Interviewer: The target is cytidine deaminase from Marinococcus: MAIENELLERAKQAREQAYVPYSKFPVGAVFVGENGEWFEGCNIENSSYGLSNCAERTAVFSALRTGMRSGKMIAVIADTKGPVAPCGACRQVLSEFLPKDARIVLGNLQGDMKVTTMEELLPGAFGPEDL

The starting nanobody, numbered sequentially, is: QVQLVESGGGLVQTGGSLRLSCAASGRTISTYDVGWFRQAPGKEREFVSSILSGNDPTFYANSVKGRFTISRDNAKNTVYLQMNSLKAEDTAVYYCAAYRLEIIETKWGVEYDYWGQGTQVTVSS

Predicted starting complex, target first:
């Protein structure tokens, strides 16, 4: 079985722990760190909307707290009609920690999957080299 | 269509090293995701390592991390598995497999499309 299937299944499991009382829209993610370790995330909402954290950021931050500064891939899953699309803020955060050609795996609960790259997800992303 | 041929197996003592080769023909291997799997007698086939197309991210089963290294040589159309610090439990038939994500959208359950015939690795104590 291809690794994308395993990453999406793990992200689906992580999704079950989402704290989403306001949107009722749970999302799961798995970030694969540079050393090959998998870090789970799910969205954690706050009544002050700007303080909510998406699944992608939760997963990335879990990896970063270990001292890690880059990753290889990310998988994201939600209950959407087609494969889920990360929001713009999450795309910007991901672009700092994933190389441009990193594989991005997006899924839904109906068995649909989209595989894309960080560059396609956020073309011409603002990064540290622009500072 | 791609054809895969494994080589480099053999008998080795515990602590030794082997390098397996997965030579591809028919198509270039550079656009394929390639995995190594192994099957010991009486056991199910298990994942060992993979290298994905593009920027060549690599993945390893926990049982082989730190001991095995997968690599790709596109000029030779070959994927390698360097196996160091071999243990008796590494004894198995090793298979390489390949698949290609030709379209961006698909279904879950992507399986490897092409498989080699296998090469035997035997680690004696």
């Amino acid at each position: 079985m291809a690794i994308e299937n395993e990453l999406l299944e793990r992200a689906k499991q992580a999704r079950e722990q989402a704290y989403v009382p306001y949107s009722k829209f749970p999302v799961g993610a798995v970030f694969v760190g540079e050393n090959g370790e998998w870090f789970e995330g799910c969205n954690i909402e706050n009544s002050s909307y700007g303080l909510s954290n998406c699944a992608e950021r939760t997963a990335v931050f879990s990896a970063l707290r270990t001292g890690m500064r880059s990753g290889k891939m990310i998988a994201v899953i939600a209950d959407t009609k087609g494969p889920v699309a990360p929001c713009g803020a999450c795309r910007q955060v991901l672009s700092e920690f994933l190389p441009k050609d990193a594989r991005i795996v997006l899924g839904n609960l109906q068995g649909d999957m989209k595989v894309t790259t960080m560059e396609e997800l956020l073309p011409g992303a603002f990064g540290p080299e622009d500072l | 269509q791609v054809q895969l041929v494994e080589s480099g197996g053999g008998l080795v003592q515990t602590g030794g090293s082997l390098r397996l080769s997965c030579a591809a023909s028919g198509r270039t291997i550079s656009t394929y995701d390639v995995g190594w799997f192994r099957q010991a007698p009486g056991k199910e086939r298990e994942f060992v390592s993979s290298i994905l197309s593009g920027n060549d991210p690599t993945f390893y089963a926990n049982s082989v991390k730190g001991r095995f290294t997968i690599s790709r040589d596109n000029a030779k159309n070959t994927v390698y598995l360097q196996m160091n610090s071999l243990k008796a439990e590494d004894t198995a038939v090793y298979y390489c497999a390949a698949y290609r994500l030709e379209i961006i959208e698909t279904k879950w359950g992507v399986e490897y499309d092409y498989w080699g015939q296998g090469t035997q690795v035997t680690v004696s104590s």

Designer: All structures and effects on binding here are computed predictions, plausible guesses rather than measurements.

Interviewer: The first mutant changes the binder's N to L at position 55 and V to L at position 110. What happens?

Designer: The modelled interface improves, making this the current lead. In CDR2, L55 gives up a hydrogen bond to target D101 but packs more widely, against P99, D101 and A102. In CDR3, L110 keeps its backbone bonds to target A2 and N5 and also reaches E4 and M113. Either leucine could help by burying more surface.

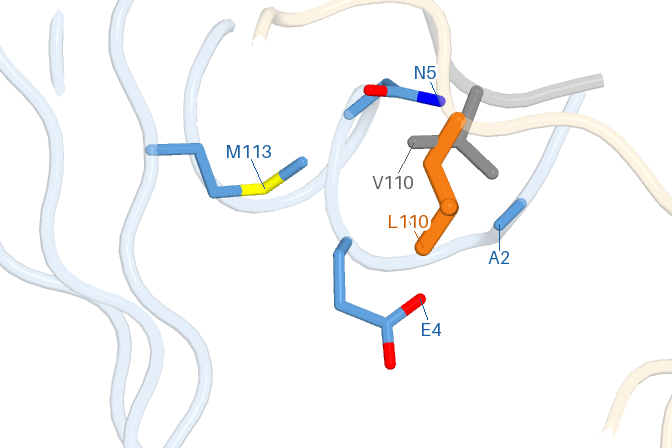
V to L at position 110 near target A2, E4, N5 and M113, with the old side chain gray, the new orange and target residues blue. These views use one predicted model apiece and draw its polar contacts as dashes; some don't hold up in repeat predictions, and the text doesn't count them.

Interviewer: What about L to G at position 55, with L to V at position 110?

Designer: That is predicted to impair binding, and no reliable pose emerges. Glycine has no side chain to rest on target P99 and A102, and valine probably forfeits the reach to M113.

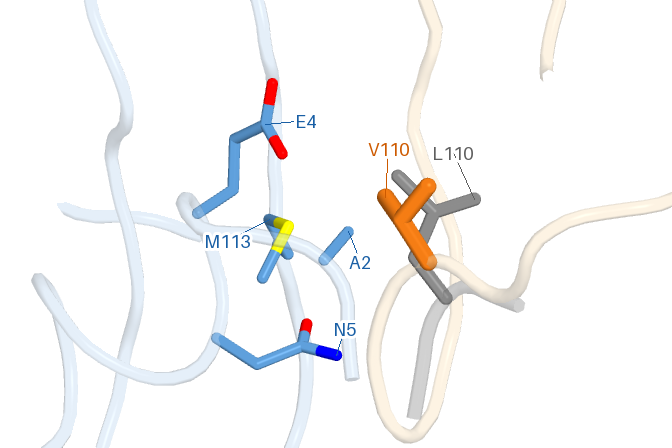
L to V at position 110, beside target A2, E4, N5 and M113.

Interviewer: And S to D at position 53, with F to V at position 59?

Designer: The pair is predicted to be severely damaging. In the lead, S53 hydrogen-bonds to target R103, while F59 covers the target's hydrophobic I3, V32, W38 and M73. Valine may be too small for that patch, but the placement is uncertain and aspartate could share the blame.

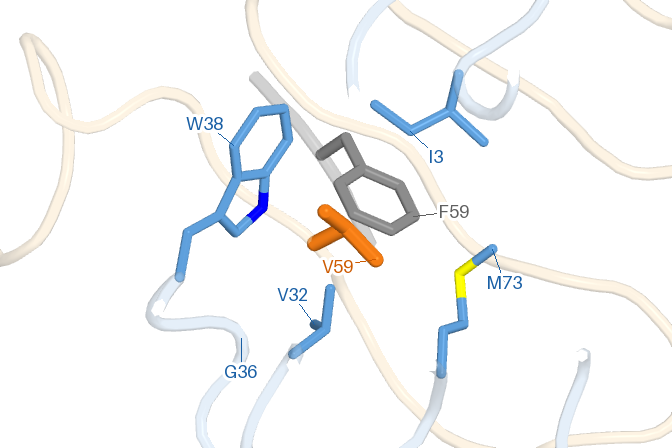
F to V at position 59, among target I3, V32, W38 and M73.

Interviewer: Take I to N at position 104 and E to L at position 105.

Designer: They are predicted to destabilize the complex greatly, leaving no trustworthy pose. I104 pairs its backbone with target V115, and E105 lies against K114. Asparagine may suit this strand-like pairing less well, while leucine removes a negative charge beside a lysine.

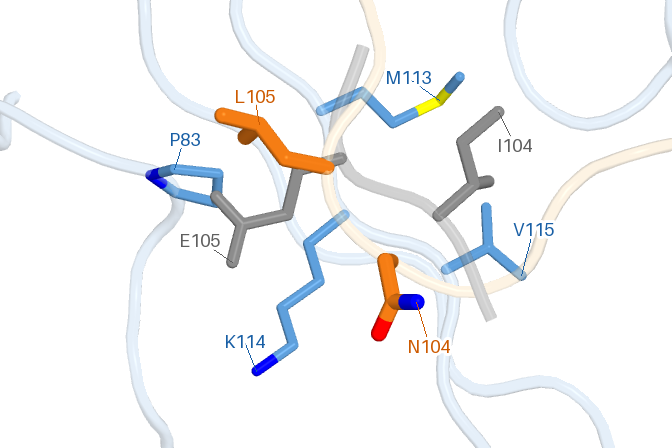
I to N at position 104 and E to L at position 105, near target M113, K114 and V115.

Interviewer: How about Y to T at position 99, plus L to F at position 110?

Designer: The modelled interface deteriorates sharply, with the binder's position unresolved. Y99 has no consistent target contact in the lead, whereas L110 sits against target A2, E4 and M113. A rigid ring might crowd that spot, though threonine could also disturb CDR3.

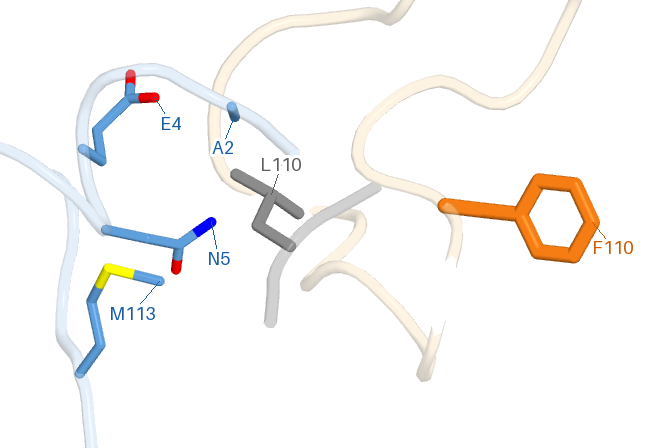
L to F at position 110, overlaid on the lead's pose near target A2, E4, N5 and M113.

Interviewer: What do P to W at position 57 and F to N at position 59 do?

Designer: They are predicted to impair binding, and the docking becomes uncertain. Compact P57 rests on target K72 and M73, where tryptophan may not fit. Polar asparagine also seems a poor replacement for F59 on its hydrophobic patch.

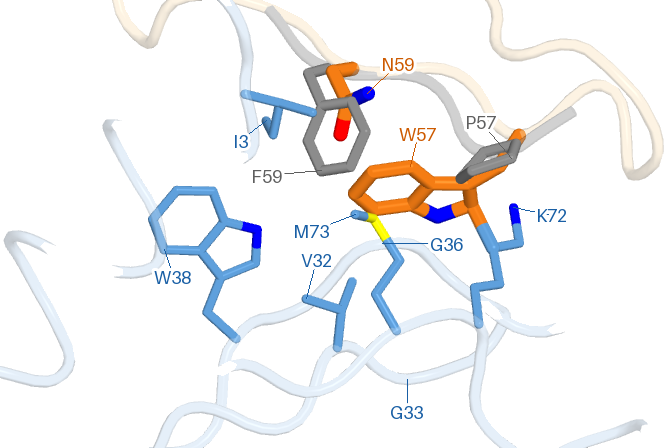
P to W at position 57 and F to N at position 59, near target I3, V32, W38, K72 and M73.

Interviewer: Suppose we combine L to P at position 55 with G to F at position 109.

Designer: That is predicted to be highly damaging, with no dependable pose. Proline could distort the loop that meets target P99, D101 and A102. G109 bonds through its backbone to target N5, and that close approach may leave no room for a ring.

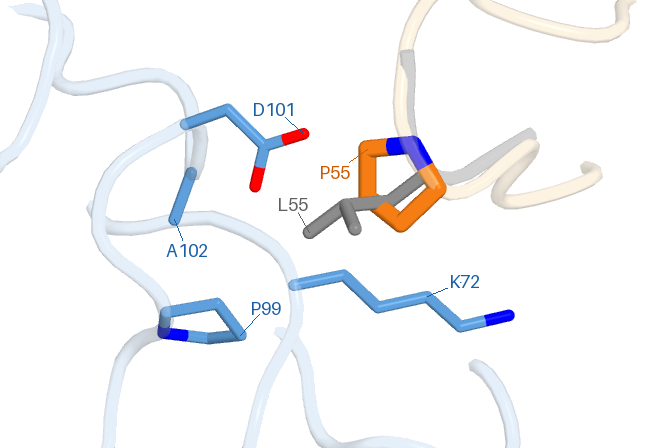
L to P at position 55, overlaid on the lead's pose near target K72, P99, D101 and A102.

Interviewer: And Y to L at position 99, with Y to M at position 112?

Designer: The complex is predicted to be strongly destabilized, and no clear pose forms. Y112 packs against target M1 and Y99 lacks a steady partner, so the contacts explain little. The tyrosines may help shape CDR3.

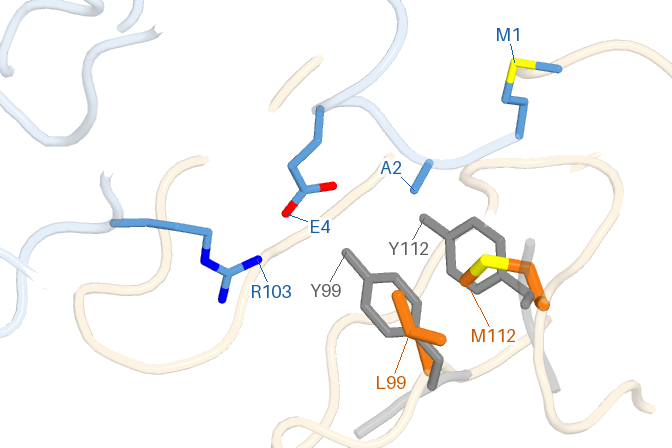
Y to L at position 99 and Y to M at position 112, overlaid on the lead's pose near target M1, A2, E4 and R103.

Interviewer: What about Y to R at position 99, with E to S at position 102?

Designer: This is predicted to improve binding greatly and becomes the current lead. R99 forms a salt bridge with target E4, despite lying near the positive R103. S102, like the glutamate, only grazes target V115. Binder W108 gains packing on target N5, while F59 loses V32 and L110 loses A2. The salt bridge is the likeliest cause, though the changes are not separated.

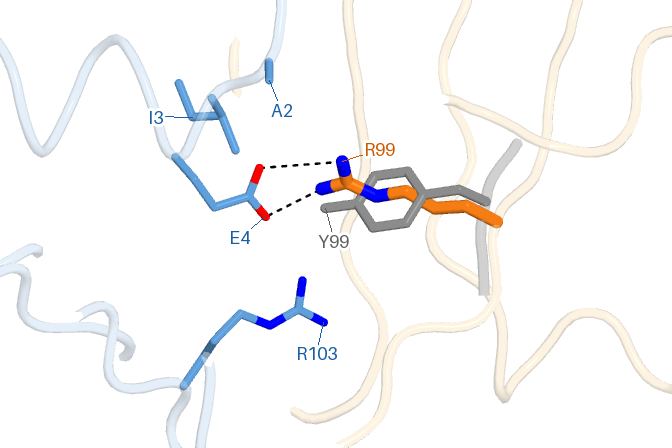
Y to R at position 99, near target A2, I3, E4 and R103.

Interviewer: Next, S to F at position 53 and G to S at position 109?

Designer: The modelled interface deteriorates. F53 cannot make serine's hydrogen bond to target R103 and only brushes it. S109 loses the backbone bond to target N5, although neighboring W108 picks one up. Either loss could matter.

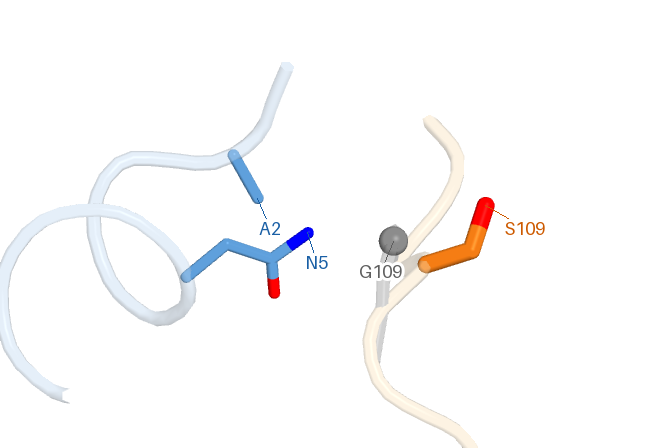
G to S at position 109, beside target A2 and N5.

Interviewer: How does I to L at both positions 103 and 104 fare?

Designer: It is predicted to impair binding. Binder L103 keeps target T116 but loses E120. L104 retains the backbone bond to target V115 but no longer packs against it. Isoleucine's branching near the backbone may fit this stretch better.

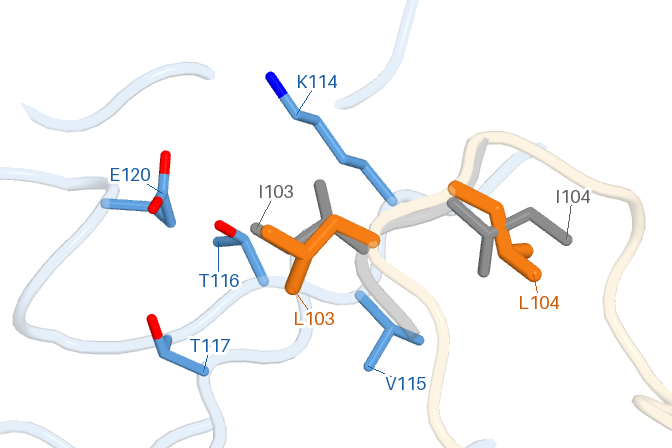
I to L at positions 103 and 104, near target K114, V115, T116 and E120.

Interviewer: And S to I at position 102, with I to V at position 103?

Designer: These are predicted to be tolerated, with no real gain, so the lead stays. Position 102 still only skims target V115, and binder L101 loses its contact with target R103. V103, branched like isoleucine, preserves the packing on target T116 and E120.

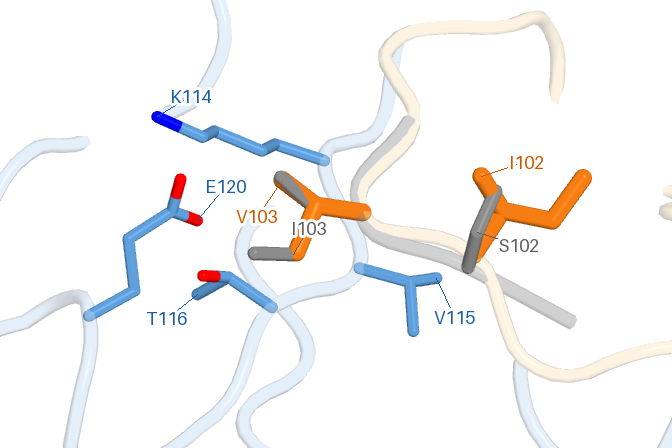
S to I at position 102 and I to V at position 103, near target V115, T116 and E120.

Interviewer: What does I to F at position 104 do alone?

Designer: It is predicted to be very damaging. Both the backbone bond and the packing with target V115 persist, and binder K107 even gains packing on target D112, so the contacts do not explain it. A preference for isoleucine's shape would fit every mutant here.

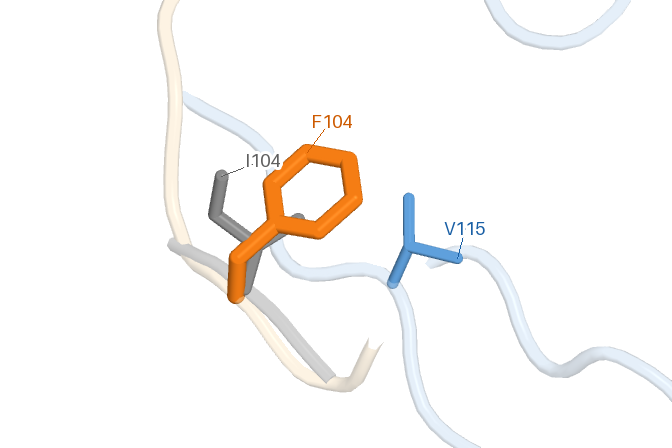
I to F at position 104, beside target V115.

Interviewer: And L to V at position 55 alone?

Designer: That is predicted to be advantageous, giving a new current lead. Valine touches the same target residues as leucine: K72, P99, D101 and A102. Binder F59 regains target V32 and framework F47 meets M1, while P57 loses M73. The smaller side chain may let the binder settle more snugly.

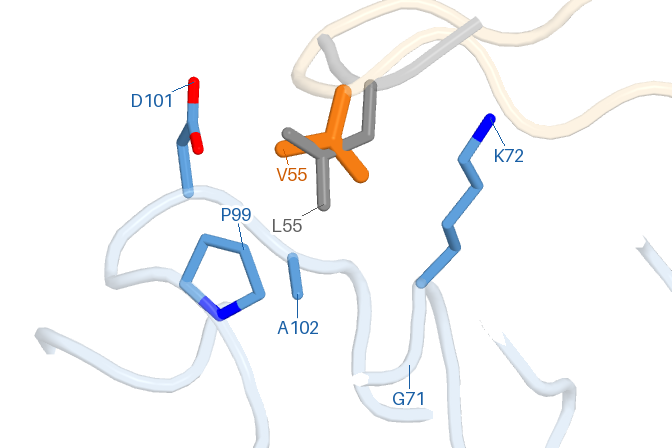
L to V at position 55, near target K72, P99, D101 and A102.

Interviewer: What about L to Y at position 101, with I to F at position 103?

Designer: The pair is predicted to impair binding severely. Y101 keeps target R103, adds V115 and hydrogen-bonds to the T116 backbone, while F103 loses target E120. The added contacts evidently do not compensate, perhaps because the rings strain the loop.

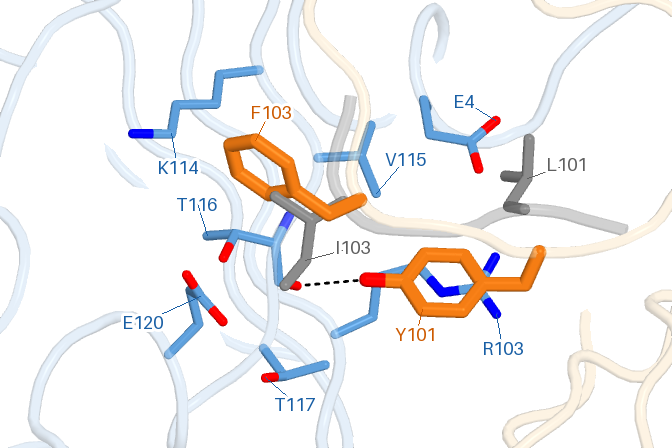
L to Y at position 101 and I to F at position 103, near target R103, V115, T116 and E120.

Interviewer: And G to E at position 54, with F to Y at position 59?

Designer: The modelled interface deteriorates badly, and the pose is unreliable. G54 sits at the edge of target D101, which could repel a glutamate. Tyrosine would bring a hydroxyl to the hydrophobic patch under F59. Either might be responsible.

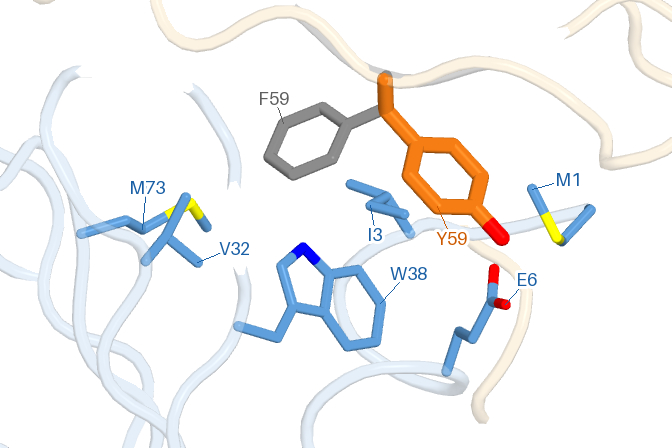
F to Y at position 59, overlaid on the lead's pose near target I3, V32, W38 and M73.

Interviewer: Which design comes out best overall?

Designer: The current lead, carrying V55, R99, S102 and L110. It has a confidently modelled interface and is predicted to bind far better than the start: QVQLVESGGGLVQTGGSLRLSCAASGRTISTYDVGWFRQAPGKEREFVSSILSGVDPTFYANSVKGRFTISRDNAKNTVYLQMNSLKAEDTAVYYCAARRLSIIETKWGLEYDYWGQGTQVTVSS

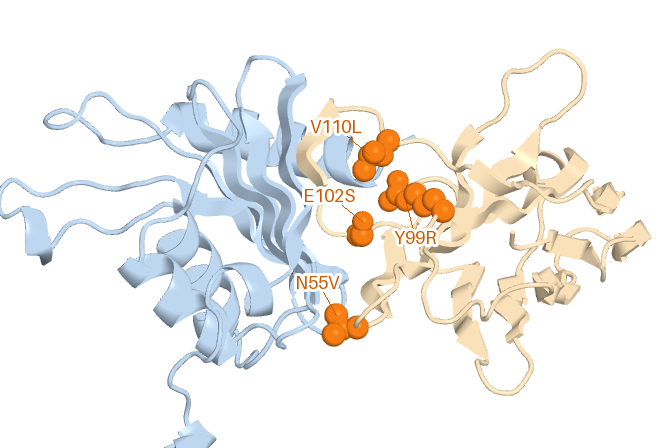
The whole final complex, with the target pale blue, the binder pale orange and side chains that differ from the start as orange spheres.

Interviewer: What does this target want from a binder?

Designer: In CDR2, the predictions favor a compact hydrophobic residue at 55, best as valine, and keeping F59 on the patch around target I3 and M73. Binder D33 and S53 supply polar partners for target R103.

In CDR3, they favor arginine at 99 facing target E4, isoleucine or valine at 103, isoleucine at 104 and leucine at 110 against target M113. The backbones of binder I104, T106 and W108 pair with target V115, M113 and G111. W108 also packs against target L8 and I77, and K107 forms a salt bridge with D112, though positions 106 to 108 are never varied. Position 102 appears permissive.

The predictions argue against a ring at 104 and, less certainly because the changes come in pairs, against rings at 101, 103 and 110, polar or small residues at 59, and replacing G54 or G109.